The starting design was a helical minibinder of 71 residues, modelled against a DUF1285 domain-containing protein from Larsenimonas.

Target sequence: MLERIIAHLDGQPAAAIPPLMDWNPPLTGDMPLIIDHDGQWYHDGTLMTREPLRRLLATLMRRESDGEFYLVTPVEKLRIQVEDTPFYIMDATCRDEGWEVTTDVGDRFVLDDSYCLMLDDSDRPPTMPVRFGLTARVHRNVFYRWVDDAIFRETDSLTECGVMSQGIWQCLGRMVDGTS

Starting sequence: NIREKMERQAEEFKKTGDIYMFAAAIKNLKQQGEDAEEVKEILEELVEEFGLEGNKEFQEEKEEILERLDQ

Predicted complex (target, then binder):
């Protein structure tokens, strides 16, 4: 199963993202791939340690309207399991044009009004959209890096914490004001 | 006043489990000009007062928080 997916991609440029939304293949089964809540990839219960393989598989991933995650080729679609987010923001660097982030699968974005931090109702750092319904969780080290440069903005009952990128406010979170 | 602010944040952490917002709140105090050594001292007192010595998640992130107060 995994070998078949890899063979399909043989000879393609490693950095190319296929036109996945143009492909509408049948669901042919489940692939035993789990991305756990810490971002570790397991195939058949074995930790997948090869970064190039994870990067390659990440190019075939999409989340569909049923909320499930899939690896998609032109001829088949396989369900996978994702416990939290499929990707993680592992690095962030302040550039002239804003904060450039890097995912654990090699994507790079400058945070703006489209690639924007999103809060959810978890006790974890924010997420960010990547592609095809996929998101990336901000890694704790990146969160702390941003807190070092954070701007704190007070409202009547809340303080927002965030950074500016491309002139767009990137909210890291909200805390209860200690005075209320 | 600083101790009261930190106590409220510790109470919020006990309620929500959100260590990352606790860390951000501590950083906010430093940005407001509070003395880093005083903040560290109060943090250690609150660990004892709120029974956080055995909370592994909090203890791991506490070390990160303490390091960043020295920056």
């Amino acid at each position: 199963m995994l070998e078949r997916i890899i063979a399909h991609l043989d000879g393609q440029p490693a950095a190319a993202i296929p036109p996945l939304m143009d492909w509408n293949p049948p669901l042919t089964g489940d692939m035993p791939l789990i991305i756990d809540h810490d971002g570790q990839w397991y195939h058949d219960g074995t930790l997948m340690t090869r970064e190039p393989l994870r990067r390659l598989l990440a190019t075939l991933m999409r989340r569909e309207s049923d909320g499930e995650f899939y690896l998609v080729t032109p001829v088949e679609k396989l369900r996978i399991q994702v416990e939290d987010t499929p990707f993680y923001i592992m690095d962030a660097t302040c550039r002239d044009e804003g904060w450039e982030v890097t995912t654990d699968v090699g994507d790079r974005f400058v945070l703006d009004d489209s690639y924007c931090l999103m809060l959810d109702d978890s006790d974890r750092p924010p997420t960010m959209p990547v592609r095809f319904g996929l998101t990336a969780r901000v890694h704790r080290n990146v969160f702390y890096r941003w807190v070092d440069d954070a701007i704190f903005r007070e409202t009547d009952s809340l303080t927002e914490c965030g950074v500016m990128s491309q002139g767009i406010w990137q909210c890291l979170g909200r805390m209860v004001d200690g005075t209320s | 006043n600083i101790r009261e602010k930190m106590e409220r944040q510790a109470e919020e952490f006990k309620k929500t489990g959100d260590i990352y917002m606790f860390a951000a709140a501590i950083k906010n105090l430093k940005q407001q000009g509070e003395d880093a050594e005083e903040v560290k001292e109060i943090l250690e007192e609150l660990v004892e007062e709120f029974g956080l010595e055995g909370n592994k998640e909090f203890q791991e992130e506490k070390e990160e928080i303490l390091e960043r107060l020295d920056q």

The binder's helix 2 lay across a largely hydrophobic patch formed by target F143, Y144, V147 and F152. Helix 1 met the target loop around V176, while helix 4 faced target R140, Y144 and D148. Every structure here was predicted, and every binding outcome was computed from those models rather than measured.

The first mutant was E12L+Q32E, and there was reason to expect much weaker binding. Binder E12 had rested against target V176, whereas binder Q32 had no lasting partner. The mutant could not be placed reliably on the target, so neither mutation could be singled out.

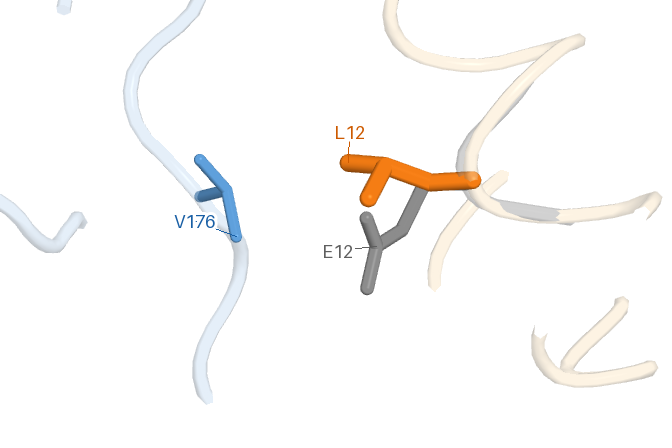
E12L near target V176, overlaid on the earlier pose, with the old side chain gray, the new one orange and target residues blue. Here and below, any dashes link polar atoms that lie close in one sampled model; the text goes by what most predictions agree on, which may be fewer bonds.

The bottom line on Y20F+K27R was far poorer predicted binding. Binder Y20 had nestled among target R124, P125, R140, F143 and Y144, and binder K27 had formed a salt bridge with target D148. These look like conservative substitutions, but phenylalanine lacks a hydroxyl and arginine spreads its charge over a broader group. Either might explain why no convincing complex emerged.

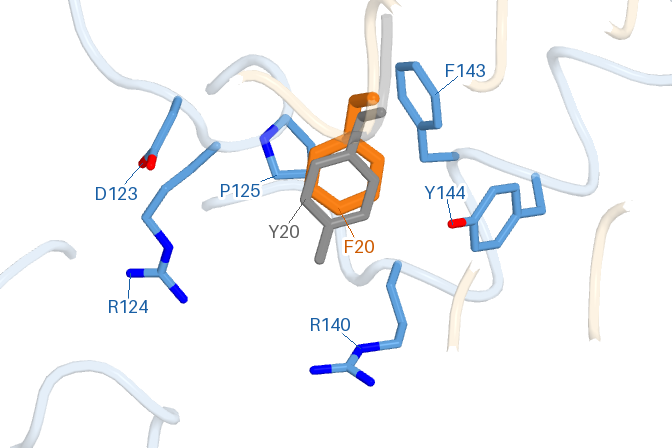
Y20F overlaid on the earlier pose, among target R124, P125, R140, F143 and Y144.

With A25I+E64F applied, predicted binding was reduced. Binder A25 had only grazed target M175, and binder E64 had leaned on target Y144. Both mutations added hydrophobic bulk, which helps only where it fits. Crowding was a possible cause, though the model was too uncertain to show it.

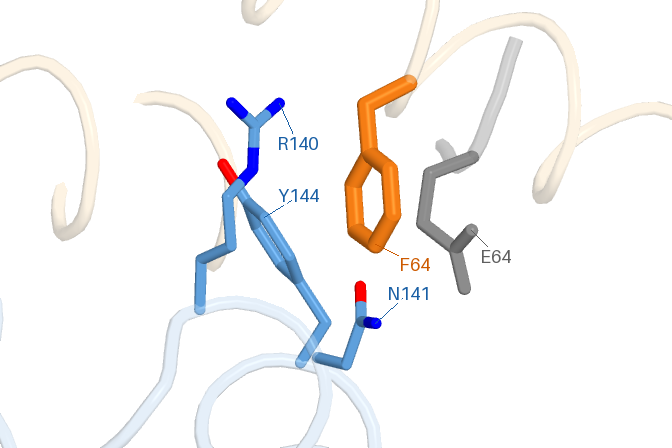
E64F beside target R140, N141 and Y144.

Next came E67D, which left modelled binding essentially unaffected. This helix 4 position made no persistent target contact with either acid, so shortening the side chain probably changed little. The starting design remained the running best.

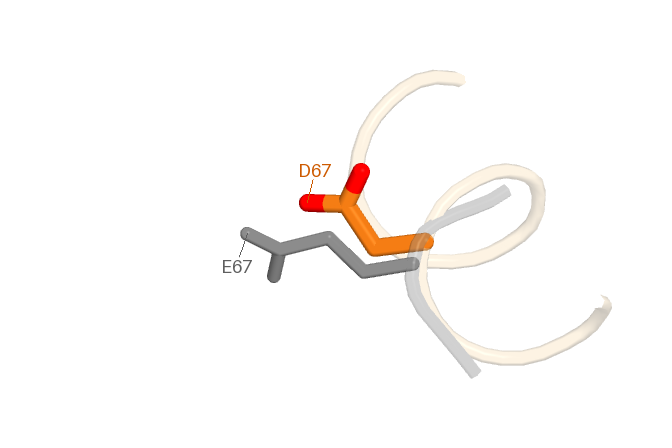
E67D, with no target residue near enough to draw.

For Q31K, the predicted outcome was a large loss of affinity. Binder Q31, on helix 2, had hydrogen-bonded to the backbone of target A150 and lain against target F152. The mutant had no dependable placement. Lysine can in principle make both interactions, so these contacts did not explain the loss.

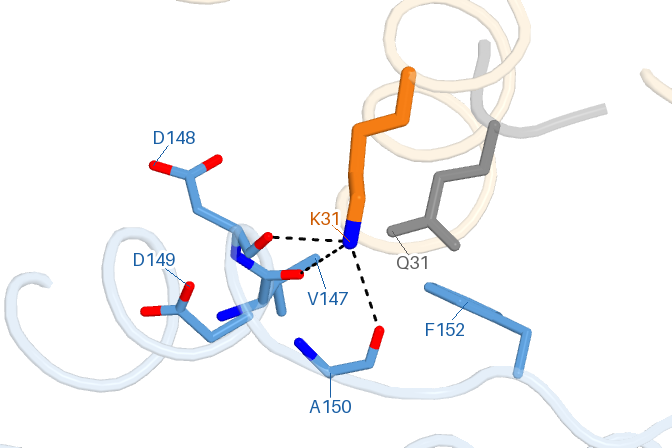
Q31K near target D148, A150 and F152.

Grafting E12H+A23Y+Q31K onto the running best improved its predicted grip, and all three were carried forward. Binder H12 still touched target V176, and binder K31 kept glutamine's contacts with target A150 and F152. Where binder A23 had reached only target Y144, tyrosine also met V147 and hydrogen-bonded to D148.

A ring covering hydrophobic surface and presenting its hydroxyl to an acid was a plausible source of the gain, although A23Y was never tested alone. Q31K, costly by itself, was tolerated in this company. The new model also brought binder D18 close to the like charge of target D123.

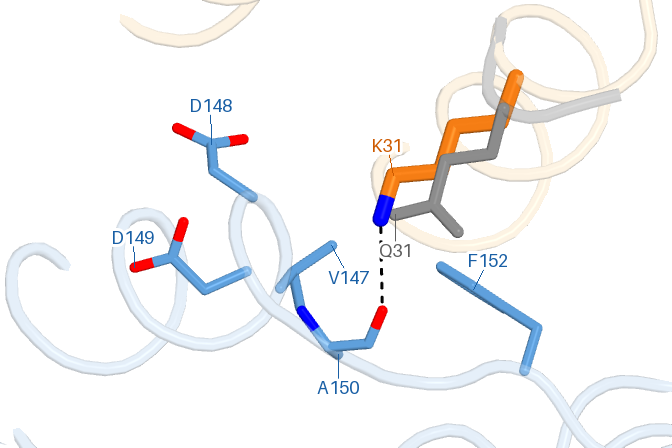
Q31K within the triple mutant, near target D148, A150 and F152.

There was reason to expect that A24V made binding much weaker. Binder A24 had sat against target V147, in the middle of helix 2's contact face, and with valine no trustworthy arrangement was found. The likely lesson was that closely apposed surfaces leave little room for a branched side chain.

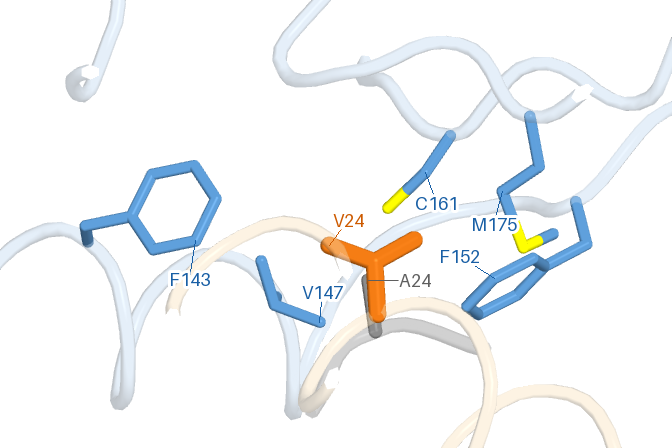
A24V among target F143, V147, F152 and M175.

The verdict on R8M+Y20Q+E61N was far poorer computed binding, with no reliable docking. Binder R8 had hydrogen-bonded to the backbone of target G178, and binder Y20 had lain between the target's P125 loop and Y144 helix. Binder E61 had paired with target R140 and hydrogen-bonded to Y144. Removing a donor, a ring and an acid together left the blame undivided.

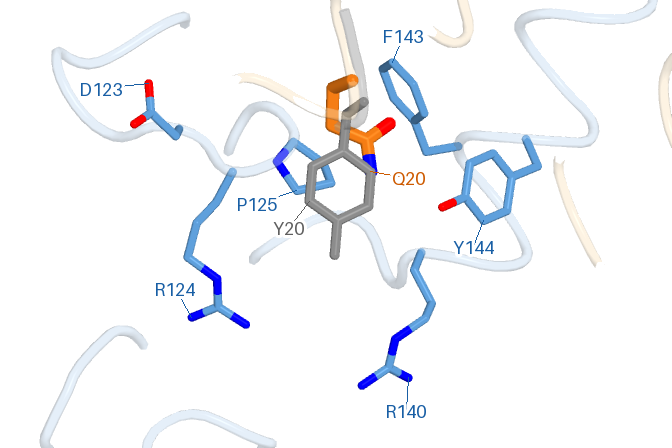
Y20Q overlaid on the earlier pose, among target R124, P125, R140, F143 and Y144.

With M21Y+K31Y applied, expected binding fell sharply. Binder M21 had lain along the target strand at G173 and R174, while binder K31 had reached the backbone of target A150. Rigid rings may have fitted less well than these flexible chains, but the mutant's position was too uncertain to tell.

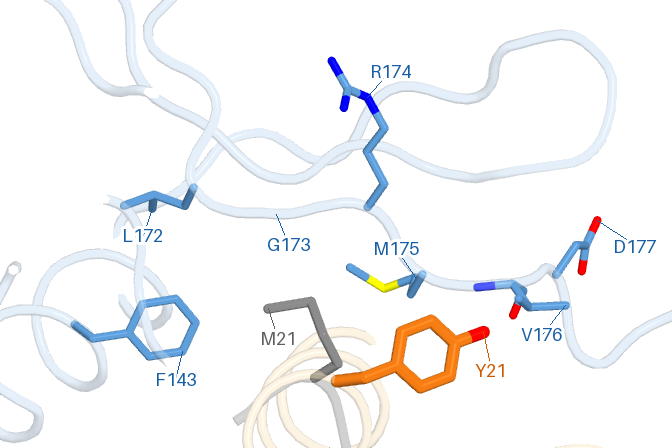
M21Y overlaid on the earlier pose, near target F143, G173, R174 and M175.

The next mutation, E57K, enhanced modelled binding and joined the running best. Binder E57, on helix 4, had lacked a regular partner, whereas lysine formed a salt bridge with target D123. The close approach of like charges between binder D18 and target D123 also disappeared. Both changes suggested that this acidic loop preferred a positive neighbour.

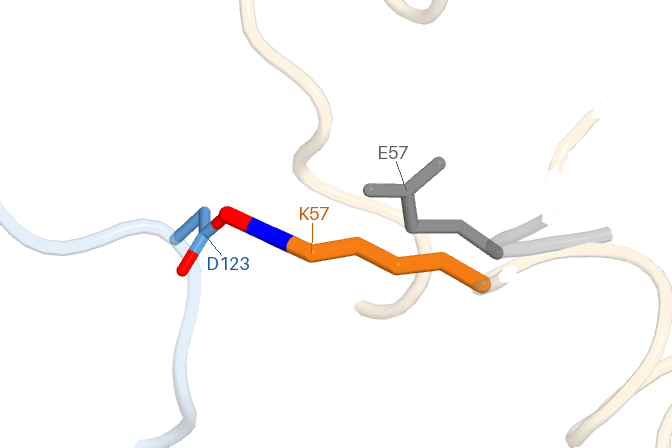
E57K beside target D123.

For E64D, the prediction was no appreciable change in affinity. Binder E64 had rested on target Y144, and the shorter aspartate instead formed a salt bridge with target R140. One interaction apparently compensated for the other, and E64 was retained.

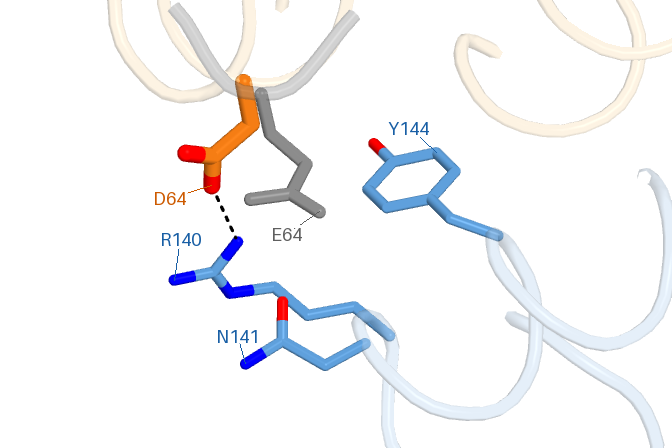
E64D near target R140, N141 and Y144.

Grafting M21F+E61F+E64D onto the running best loosened its predicted grip. Binder F21 reached further than methionine, adding target F152, T159 and C161, and binder D64 paired with target R140. However, binder F61 merely lay against target Y144, without glutamate's salt bridge or hydrogen bond. The binder also shifted, and its Y23 lost the hydrogen bond to target D148. Wider packing seemingly did not repay the polar losses.

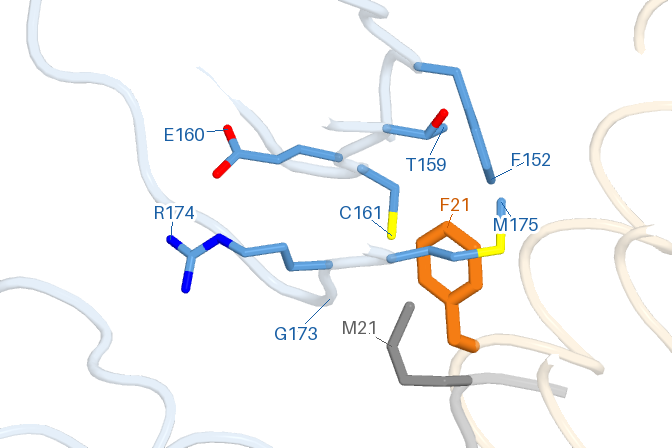
M21F among target F152, T159, C161, G173 and M175.

There was reason to expect that D18K+E60D made binding stronger, and the pair was kept. Binder K18, in the loop before helix 2, touched target D123 as aspartate had, while binder D60 brushed target R140, which E60 had not steadily reached. Elsewhere, binder M21 exchanged target R174 for F143, binder A24 gained target M175, and binder K57 settled against target D123. Better charge matching with the acidic loop was a reasonable inference, though K18 formed no salt bridge and neither mutation was isolated.

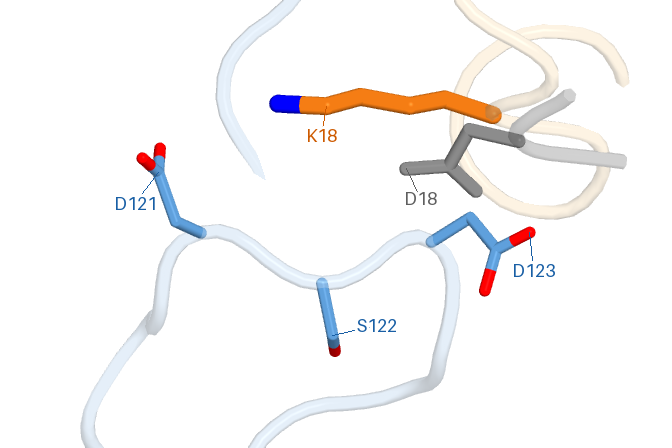
D18K beside target D121, S122 and D123.

The bottom line on E61F alone was far poorer predicted binding. Glutamate's salt bridge to target R140 and hydrogen bond to target Y144 vanished, and the ring scarcely reached Y144. Along helix 4, binder I65 lost target Y144 and binder R68 lost its bridge to target D148. A new pairing of binder E64 with target R140 did not compensate, suggesting that E61 helped seat the whole helix.

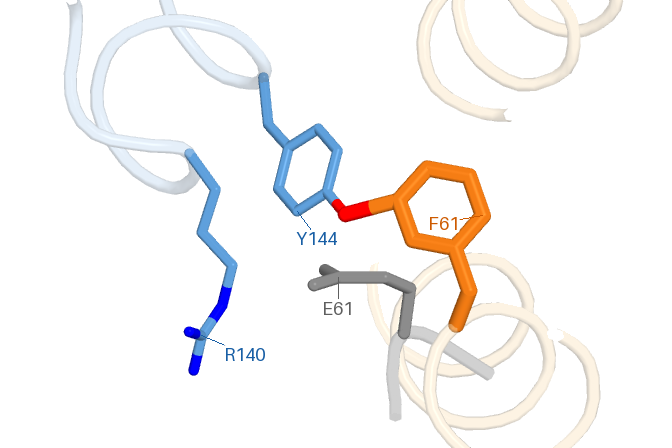
E61F beside target R140 and Y144.

With M21F+E61F+E64D applied again, now on the design carrying K18 and D60, predicted binding was greatly reduced. This time no credible complex was obtained. Binder M21 had touched target F143 and G173, but losing binder E61's polar contacts could have sufficed, given the result for E61F alone.

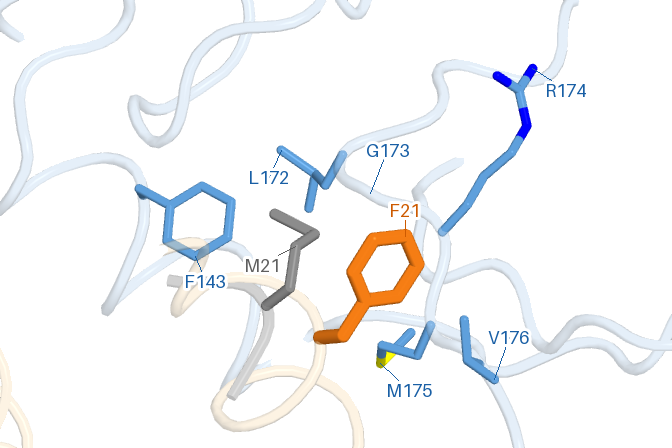
M21F overlaid on the earlier pose, near target F143, G173 and M175.

When M21F+F22L was examined, modelled binding was greatly diminished. Binder F21 left target F143 and spread over F152, T159, G173, R174 and M175, while binder position 22 had no consistent target contact before or after. On helix 1, R8 lost target G178, and Q9 and H12 lost their contacts with target V176. The ring may have displaced that helix, or F22L may have altered the binder's own packing.

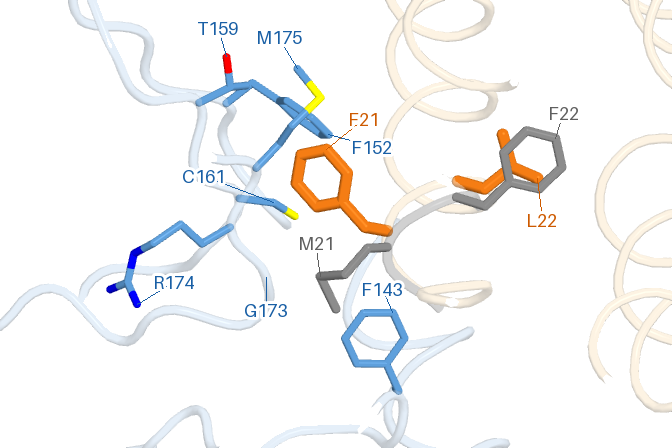
M21F+F22L near target F143, F152, T159, G173 and M175.

The best design overall carried E12H+D18K+A23Y+Q31K+E57K+E60D and was predicted to bind far better than the start.

Final sequence: NIREKMERQAEHFKKTGKIYMFYAAIKNLKKQGEDAEEVKEILEELVEEFGLEGNKKFQDEKEEILERLDQ

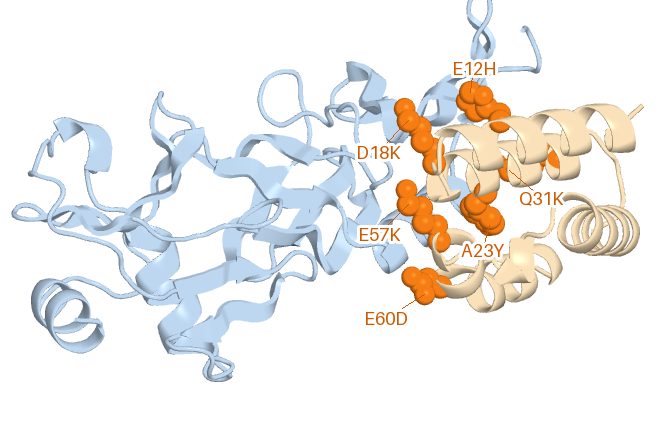
The final complex, with the target pale blue, the binder pale orange and side chains that differ from the start as orange spheres.

Taken together, the predictions favored a binder whose helix 2 matched the shape of the target's hydrophobic patch: tyrosine at 20, flexible methionine at 21, small alanine at 24, and tyrosine at 23 reaching target D148 alongside binder K27. Of these, only position 24 was tested alone. Binder position 31 met the backbone of target A150 with either glutamine or lysine, but lysine was accepted only together with H12 and Y23.

Around that core, the predictions favored complementary charge, with glutamate at binder 61 for target R140 and Y144, and lysine at binder 57, probably also 18, for target D123. The best models also kept helix 1 against target V176 and G178, and binder positions 64 and 67 tolerated either acid. The predictions disfavored branching at 24, trading the acid at 61 for a hydrophobic ring, and every tested combination with an aromatic residue at 21, even when that ring touched more of the target.